# Reshaping a minibinder against peptide-methionine (R)-S-oxide reductase

The starting design was a 75-residue helical minibinder set against peptide-methionine (R)-S-oxide reductase, an enzyme that repairs oxidized methionine. Every structure and binding effect described here was computed, and none was measured.

Target sequence: MIDRRATLLAFAASGAAVAGLAASSLAAGWRARAAEAEEGKTFPLVKSDDEWRRLLPSEQYRVLRGHGTEPSGSSPLDREKRAGTFHCAGCDQALFASGDKFESGTGWPSFTRPLDGAVGKRVDRSFFMTRTEVHCANCGGHLGHVFEDGPPPTGLRYCMNGIAMTFKPAANGPA

Starting design: MTEEEREEARREFRDYLERFLSGEMSGAELREALMAAPGILEYAPEEFAIIIEDTVSEKYLPELRRAIRQYLAEQ

The predicted pose of the binder on its target:
């Protein structure tokens, strides 16, 4: 059985060492993997849990930091149709463009793709199911899940909690 | 929610899940039934969310059926 999960060590041993180690004095070829290569485990923005609790309203905290899910249909962002950008409610990173939004019928805002580099992914095993959790790449805040049953062009459905995001209307885009 | 409301939601949820497993309800019909049942959302919010998300298409239904069988067996 060939298993692709957890083969991260193999790729780190071969690829990163070539590019980043001109000094060649390094015992391990893992230099490029110093924290910044560990997607989802270290984030550019780090705050203590107490600080997050002070900064975020309780329902936003429950979702972004506690991995909660908002009730279906509860966020007005599900019905948001203006041109603009959806941002992480925790750290204000741009996550999704309105042009990638579509109606999924779930009561949660849904997108065909994120902005480049905006999100990270992690395996999630809940309710006896294997799903892919999606979080903000900047602060690690939980956003939702991604599915492979979305529309063209990507075939992906990023199913996001609206309360984990804020919306900024386009200032200079077409109406 | 009251204990009576909770027991009613539990029975309704189990009924929908069993009808889905038997083929009496499609995935789409299960999703529509759950979305019309706010008592179930209050009773089992995580399970509700997962089922709504995984019944958007037929792609995940085989795995969802297995998960639902396990869930019901543990209730």
């Amino acid at each position: 059985m060939i298993d692709r999960r957890a083969t991260l060590l193999a790729f780190a041993a071969s690829g990163a060492a070539v590019a980043g180690l001109a000094a060649s004095s390094l015992a391990a070829g893992w230099r490029a993997r110093a924290a910044e290569a560990e997607e989802g485990k270290t984030f550019p923005l780090v705050k203590s849990d107490d600080e997050w609790r002070r900064l975020l309203p309780s329902e936003q905290y429950r979702v972004l930091r506690g991995h909660g899910t908002e009730p279906s249909g509860s966020s007005p962002l599900d019905r948001e149709k203006r041109a603009g950008t959806f941002h992480c409610a925790g750290c204000d990173q741009a996550l999704f463009a309105s042009g990638d939004k579509f109606e999924s019928g779930t009561g949660w805002p849904s997108f065909t793709r994120p902005l480049d580099g905006a999100v990270g992914k992690r395996v999630d095993r809940s309710f006896f199911m294997t799903r892919t959790e999606v979080h903000c790449a900047n602060c690690g805040g939980h956003l939702g899940h991604v599915f492979e049953d979305g529309p063209p062009p990507t075939g992906l459905r990023y199913c996001m909690n609206g309360i984990a995001m804020t919306f900024k209307p386009a200032a200079n885009g077409p109406a | 929610m009251t204990e009576e409301e909770r027991e009613e939601a539990r029975r309704e949820f189990r009924d929908y899940l069993e009808r889905f497993l038997s083929g009496e309800m499609s995935g789409a019909e299960l999703r529509e039934a759950l979305m019309a049942a706010p008592g179930i959302l209050e009773y089992a919010p995580e399970e509700f969310a997962i089922i709504i998300e995984d019944t958007v298409s037929e792609k995940y239904l085989p795995e969802l059926r297995r998960a639902i069988r396990q869930y019901l067996a543990e209730q």

Helices 4 and 5 of the binder formed most of the interface. On helix 4, A49 and I52 rested against target W108, while E53 reached target W108, F147 and C159 and formed a salt bridge with target R131. Helix 5 lay along the target's hydrophobic F127–F128–M129 loop, with binder Y60 beside target F147.

Each variant was built on the best design so far, and its mutations were discarded unless the prediction improved.

## 1. I51F and I52A

For I51F with I52A, the model expected binding to fall sharply. These helix 4 isoleucines had sat against target F127 and W108, respectively, which their replacements only grazed. Binder A67 and I68 also lost target F127. Alanine was probably too short, and the rigid phenylalanine may have disturbed its neighbours.

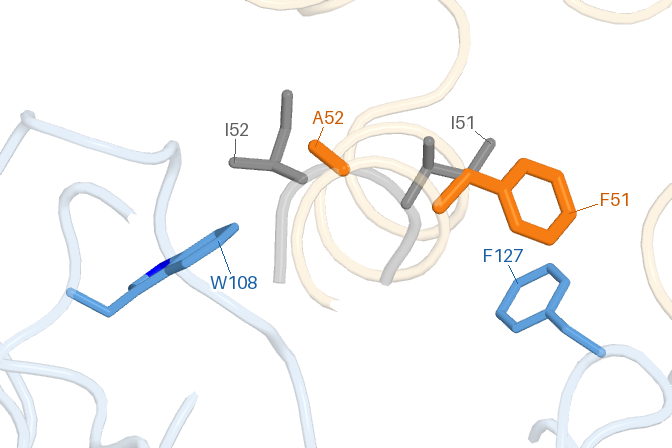
I51F and I52A near target F127 and W108, with the old binder laid onto the new pose, old side chains in gray, new ones in orange and target residues in blue. The close-ups each come from a single predicted structure, whose polar contacts are dashed; the description keeps to bonds found in a majority of the models.

## 2. L41F and E58D

The L41F/E58D variant was predicted to bind more tightly than the best design so far, and both mutations were kept. On helix 3, leucine had only brushed target P71, whereas phenylalanine lay against target E70 and P71. Binder M35 also gained target T106. Aromatic rings pack well against proline, a plausible explanation, though E58D, in a loop without steady target contact, was not tested separately.

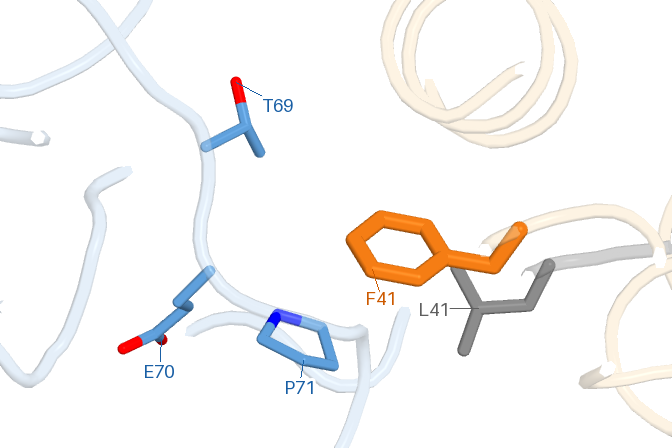
L41F beside target T69, E70 and P71.

## 3. L64R, Q70V and E74S

Against this target, L64R/Q70V/E74S was modelled as a far worse binder than the best design so far. On helix 5, R64 still met target M129 and V70 still met target F128, but S74 lost F128 and the binder shifted. Placing a charge beside the hydrophobic loop may have unsettled the helix.

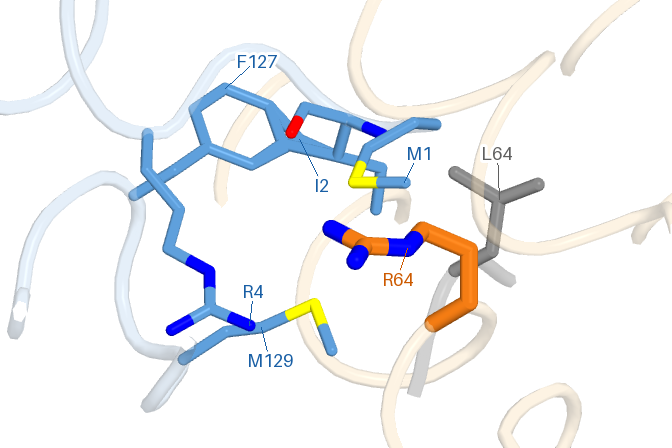
L64R with target F127, M129 and R4.

## 4. E46Q, I50E and Y71F

With E46Q, I50E and Y71F, predicted binding dropped steeply. On helix 4, position 50 exchanged packing against target F127 for a hydrogen bond to target T69 and a salt bridge to target R131, while position 46 lost its bond to target S126. Binder F71 kept target F128 but lost F127. The pose moved, suggesting that new polar bonds could not make up for the disrupted packing.

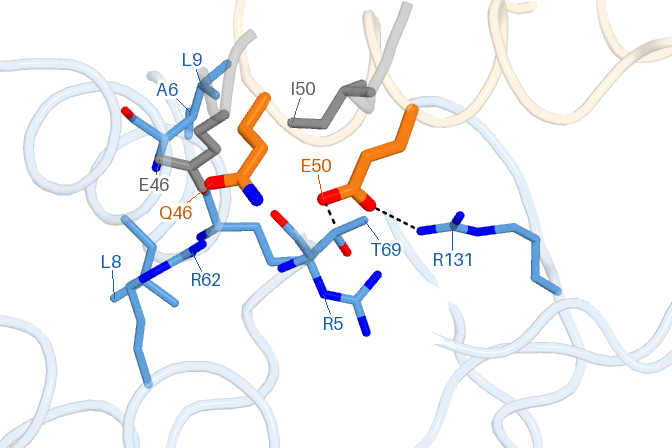
I50E and E46Q with target R5, T69 and R131.

## 5. M35N, L64A and Q70L

The M35N/L64A/Q70L variant was predicted to bind more loosely than the best design so far. On helix 2, position 35 traded contact with target T106 for a hydrogen bond to target S72. Binder A64 scarcely reached target M129, while L70 stayed against target F128. Lost hydrophobic surface at positions 35 and 64 was a likely cost.

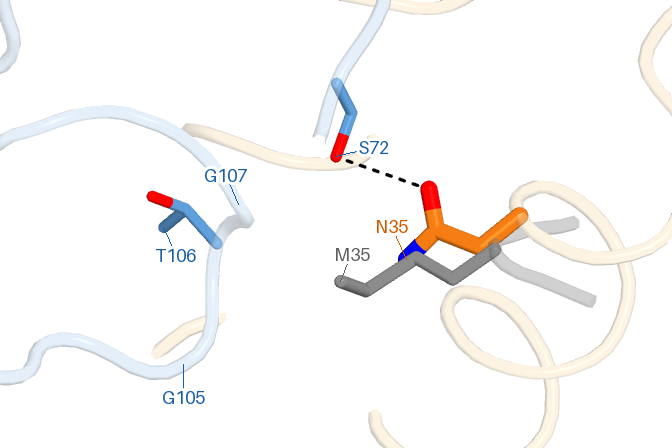
M35N near target S72 and T106.

## 6. Y60W, A67Q and Q70I

The model rated Y60W/A67Q/Q70I a worse binder than the best design so far. At the start of helix 5, tryptophan gained a hydrogen bond to target D149 but gave up tyrosine's contact with target F147 and its bond to the target's E148 backbone. Binder Q67 lost target F127, and I70 lost target F128. The larger residues at 60 and 67 seemed to fit less closely.

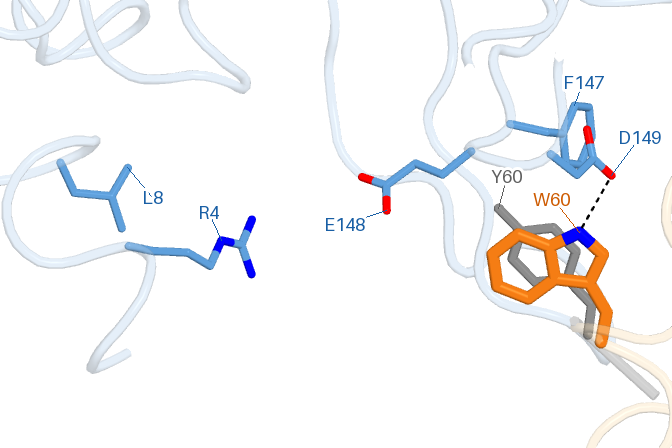
Y60W beside target F147, E148 and D149.

## 7. E46I, A49D and E63N

For E46I, A49D and E63N together, binding was expected to fall greatly. The model could not place this binder reliably, so only the old contacts offered clues. Binder E46 had hydrogen-bonded to target S126, and E63 to the target's T130 backbone. Binder A49 had nestled against target T69 and W108, where burying a charged aspartate would probably be costly.

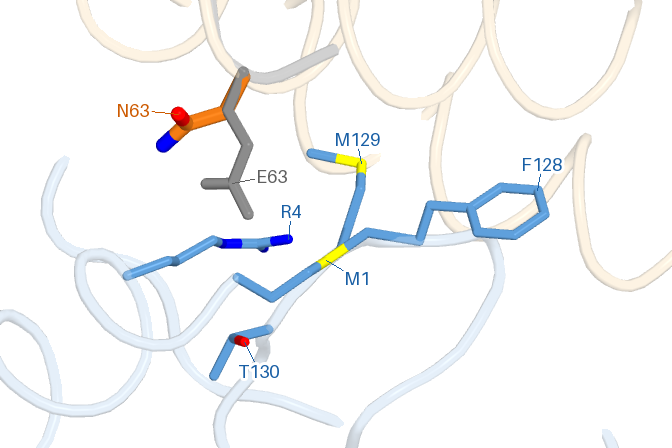
E63N near target M129 and T130, with the variant laid onto the earlier design's pose.

## 8. E12Q, E53Q and V56R

The E12Q/E53Q/V56R variant was computed to bind more tightly than the best design so far, and all three mutations were carried forward. Binder Q53 preserved glutamate's packing, with a hydrogen bond to target R131 replacing the salt bridge. Binder D54 now paired with that arginine instead.

In the loop after helix 4, valine had simply touched target R157. Arginine added a salt bridge to target D149 and hydrogen bonds to the target's S104 and D149 backbones, perhaps outweighing repulsion from R157. Binder Q12, on helix 1, had no steady target contact. No mutation's share was isolated.

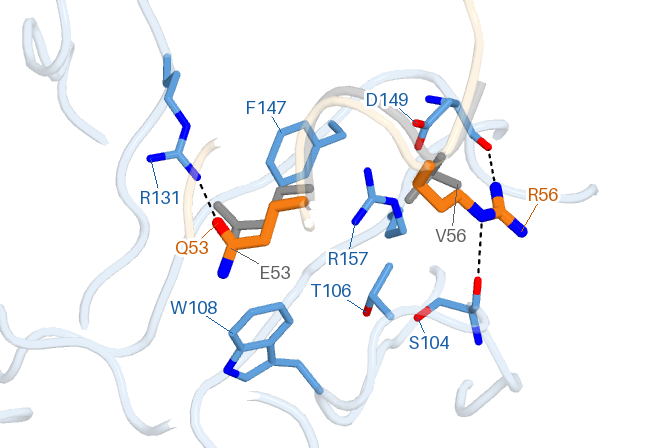
E53Q and V56R among target S104, W108, R131, D149 and R157.

## 9. R31F, A49V and Y71I

The R31F/A49V/Y71I variant was predicted to be a much poorer binder than the best design so far. F31 on helix 2 gained target T106, and binder V49 retained alanine's partners. However, I71 lost target F127 and F128, and binder D54 lost its salt bridge. Removing the ring at 71, or crowding position 49, could explain the decline.

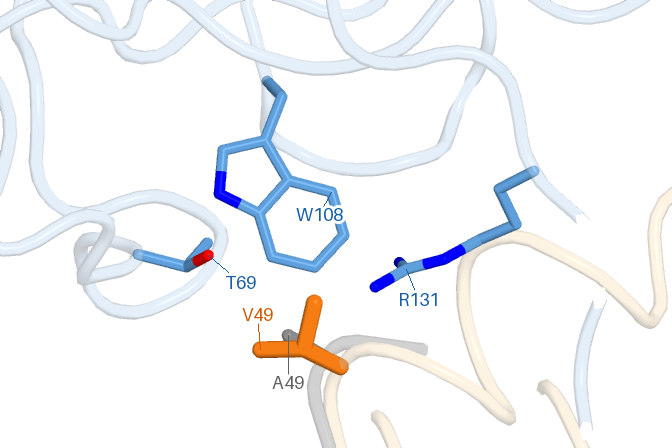
A49V with target T69, W108 and R131.

## 10. E32K, F48N and I50T

For E32K, F48N and I50T, the model expected binding to rise, and all three were kept. Binder T50 maintained isoleucine's packing against target F127 and R131 and added a hydrogen bond to R131. Nearby, binder E46 gained hydrogen bonds to target T69. Threonine's methyl and hydroxyl groups plausibly suited this partly polar spot. Binder positions 32 and 48 had no steady target contact before or after, but may have acted indirectly.

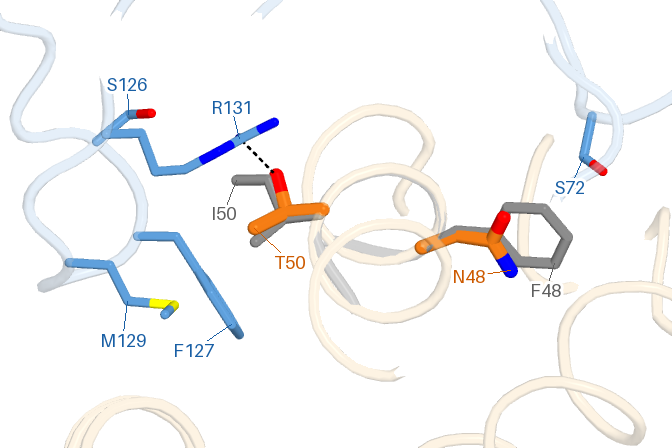
I50T and F48N with target S72, F127 and R131.

## 11. Q53R and Y71V

Predicted binding for Q53R/Y71V was far looser than for the best design so far, and no dependable pose emerged. Binder Q53 had fitted among target W108, F147 and C159. Arginine there would probably be crowded, as well as repelled by target R131 and R157. Valine at 71 also removed the ring that had met target F127 and F128.

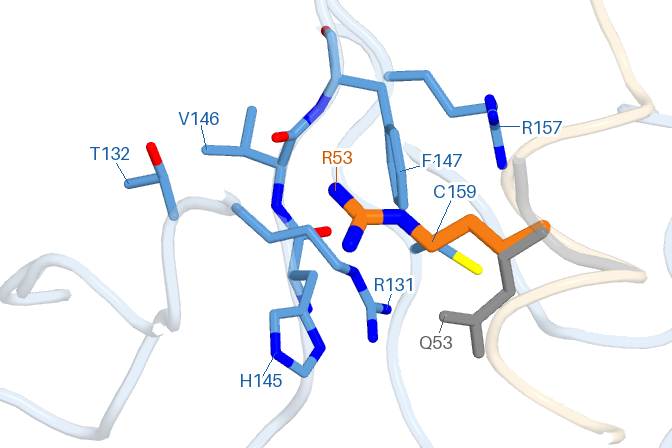
Q53R near target R131, F147 and R157, with the variant laid onto the earlier design's pose.

## 12. Q53L, D54G and Y71M

In the model, Q53L/D54G/Y71M was a far worse binder than the best design so far. Binder L53 kept only target W108, G54 lost the salt bridge to target R131, and M71 made no lasting contact. The pose shifted. Leucine's side chain cannot hydrogen-bond and glycine tends to weaken helices, so both may have loosened helix 4.

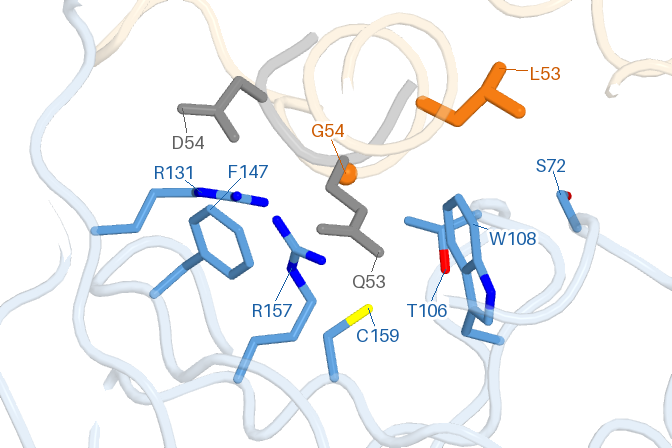
Q53L and D54G with target W108, R131, F147 and R157.

## 13. E46L, E63M and A67I

With E46L, E63M and A67I, the model expected a large loss of binding and could not settle on a placement. Leucine and methionine lack the groups with which binder E46 and E63 had hydrogen-bonded to target T69 and T130. Isoleucine may also have been too bulky where binder A67 had tucked against the target's hydrophobic loop.

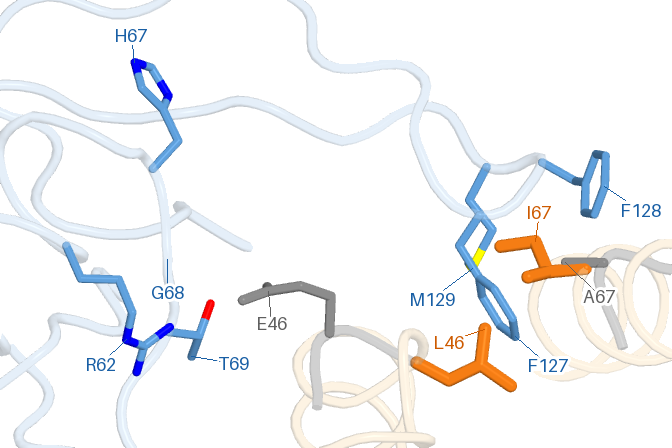
E46L and A67I near target T69, F127, F128 and M129, with the variant laid onto the earlier design's pose.

## 14. T50I, K59H and Y60M

The T50I/K59H/Y60M variant was predicted to bind less tightly than the best design so far. Restoring binder I50 removed the hydrogen bond to target R131, while H59 in the binder's loop still touched target E148. Binder M60 lost tyrosine's contacts with target F147, E148 and D149. The losses at either 50 or 60 could have been responsible.

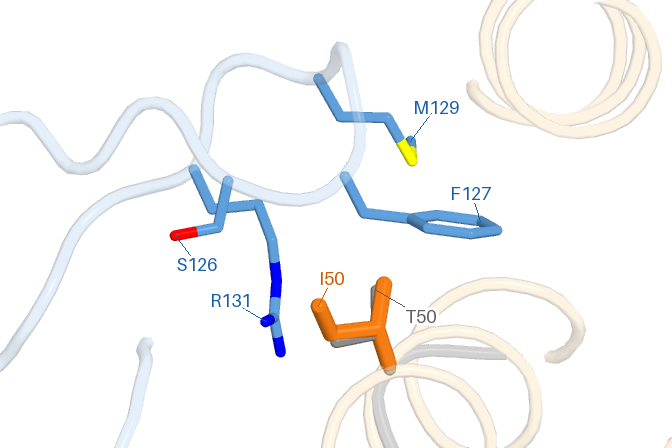
T50I beside target F127 and R131.

## 15. A49I and E63D

Against this target, A49I/E63D was computed to be a worse binder than the best design so far. Binder I49 still met target T69 and W108, but nearby E46 lost its bond to the target's T69 backbone, possibly through crowding. Binder D63, a carbon shorter than glutamate, lost the hydrogen bond to the target's T130 backbone, probably for lack of reach.

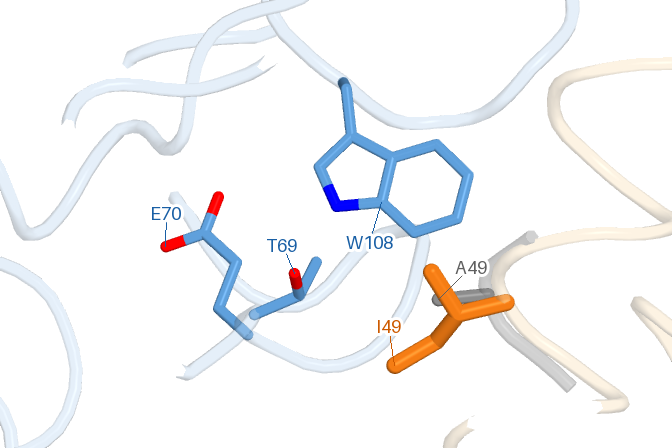
A49I with target T69, E70 and W108.

## 16. I52L, Y60I and E74F

For I52L, Y60I and E74F, expected binding fell sharply. Binder L52 kept target W108 but lost T106, and F74 remained against target F128. Binder I60 had no steady partner, and S57 lost its hydrogen bond to target D149. Tyrosine's combination of ring and hydroxyl again seemed hard to replace, though the altered branching at 52 may also have mattered.

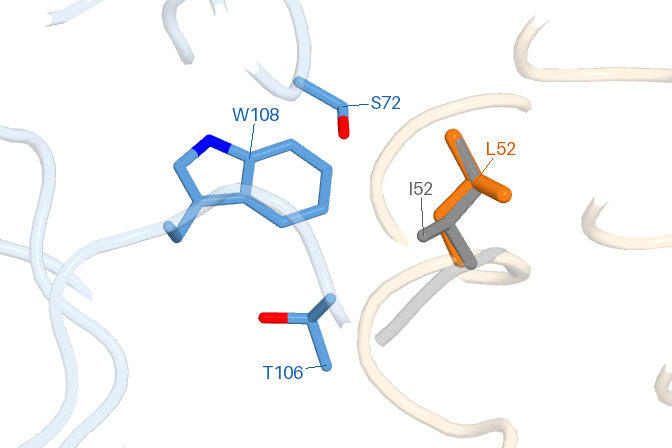
I52L near target S72, T106 and W108.

## 17. I51M, D54E and I68V

The I51M/D54E/I68V variant was modelled as binding far more loosely than the best design so far. Binder M51 still touched target F127, but the shorter V68 did not. Binder E54 met target F147 in place of M129 and lost the salt bridge to target R131. Even conservative mutations apparently upset a fit that depended on side-chain length.

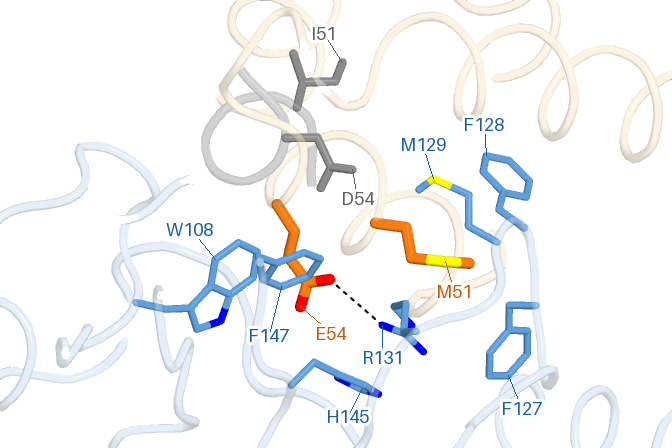
D54E and I51M with target F127, M129, R131 and F147.

## The final design and what the target favored

The best design overall was variant 10, predicted to bind far better than the start. It carried E12Q, E32K, L41F, F48N, I50T, E53Q, V56R and E58D.

Final design: MTEEEREEARRQFRDYLERFLSGEMSGAELRKALMAAPGIFEYAPEENATIIQDTRSDKYLPELRRAIRQYLAEQ

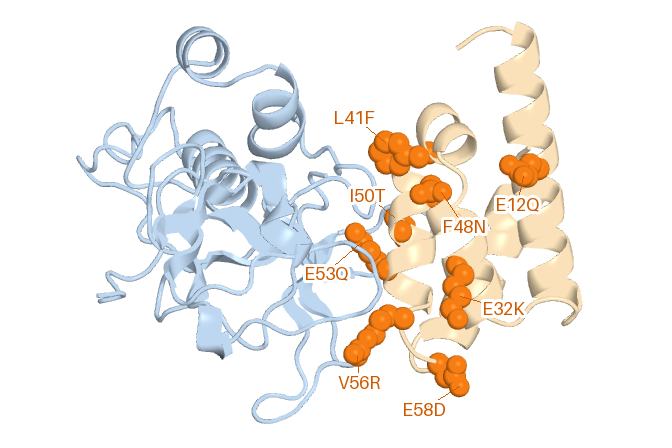
The whole final complex, with the target in pale blue, the binder in pale orange and side chains that differ from the start as orange spheres.

Because mutations always came in groups, the preferences at single positions are inferences. Along the target's F127–M129 loop, the predictions favored hydrophobic binder residues I51, L64 and I68, a small A67 and an aromatic Y71. Against target W108 they favored a small A49 and a branched I52, and against target P71 a ring at binder position 41.

Around target R131, the predictions favored polar binder side chains of the appropriate reach: T50, Q53 and D54. Binder R56 and Y60 engaged the target's D149 region, while glutamates at 46 and 63 hydrogen-bonded to the target's backbone.

The predictions argued against enlarging binder positions 49 or 67, putting arginine or leucine at 53, replacing the tyrosines at 60 and 71, or changing the length of the acids at 54 and 63. Overall, they favored adding contacts while preserving the close hydrophobic fit.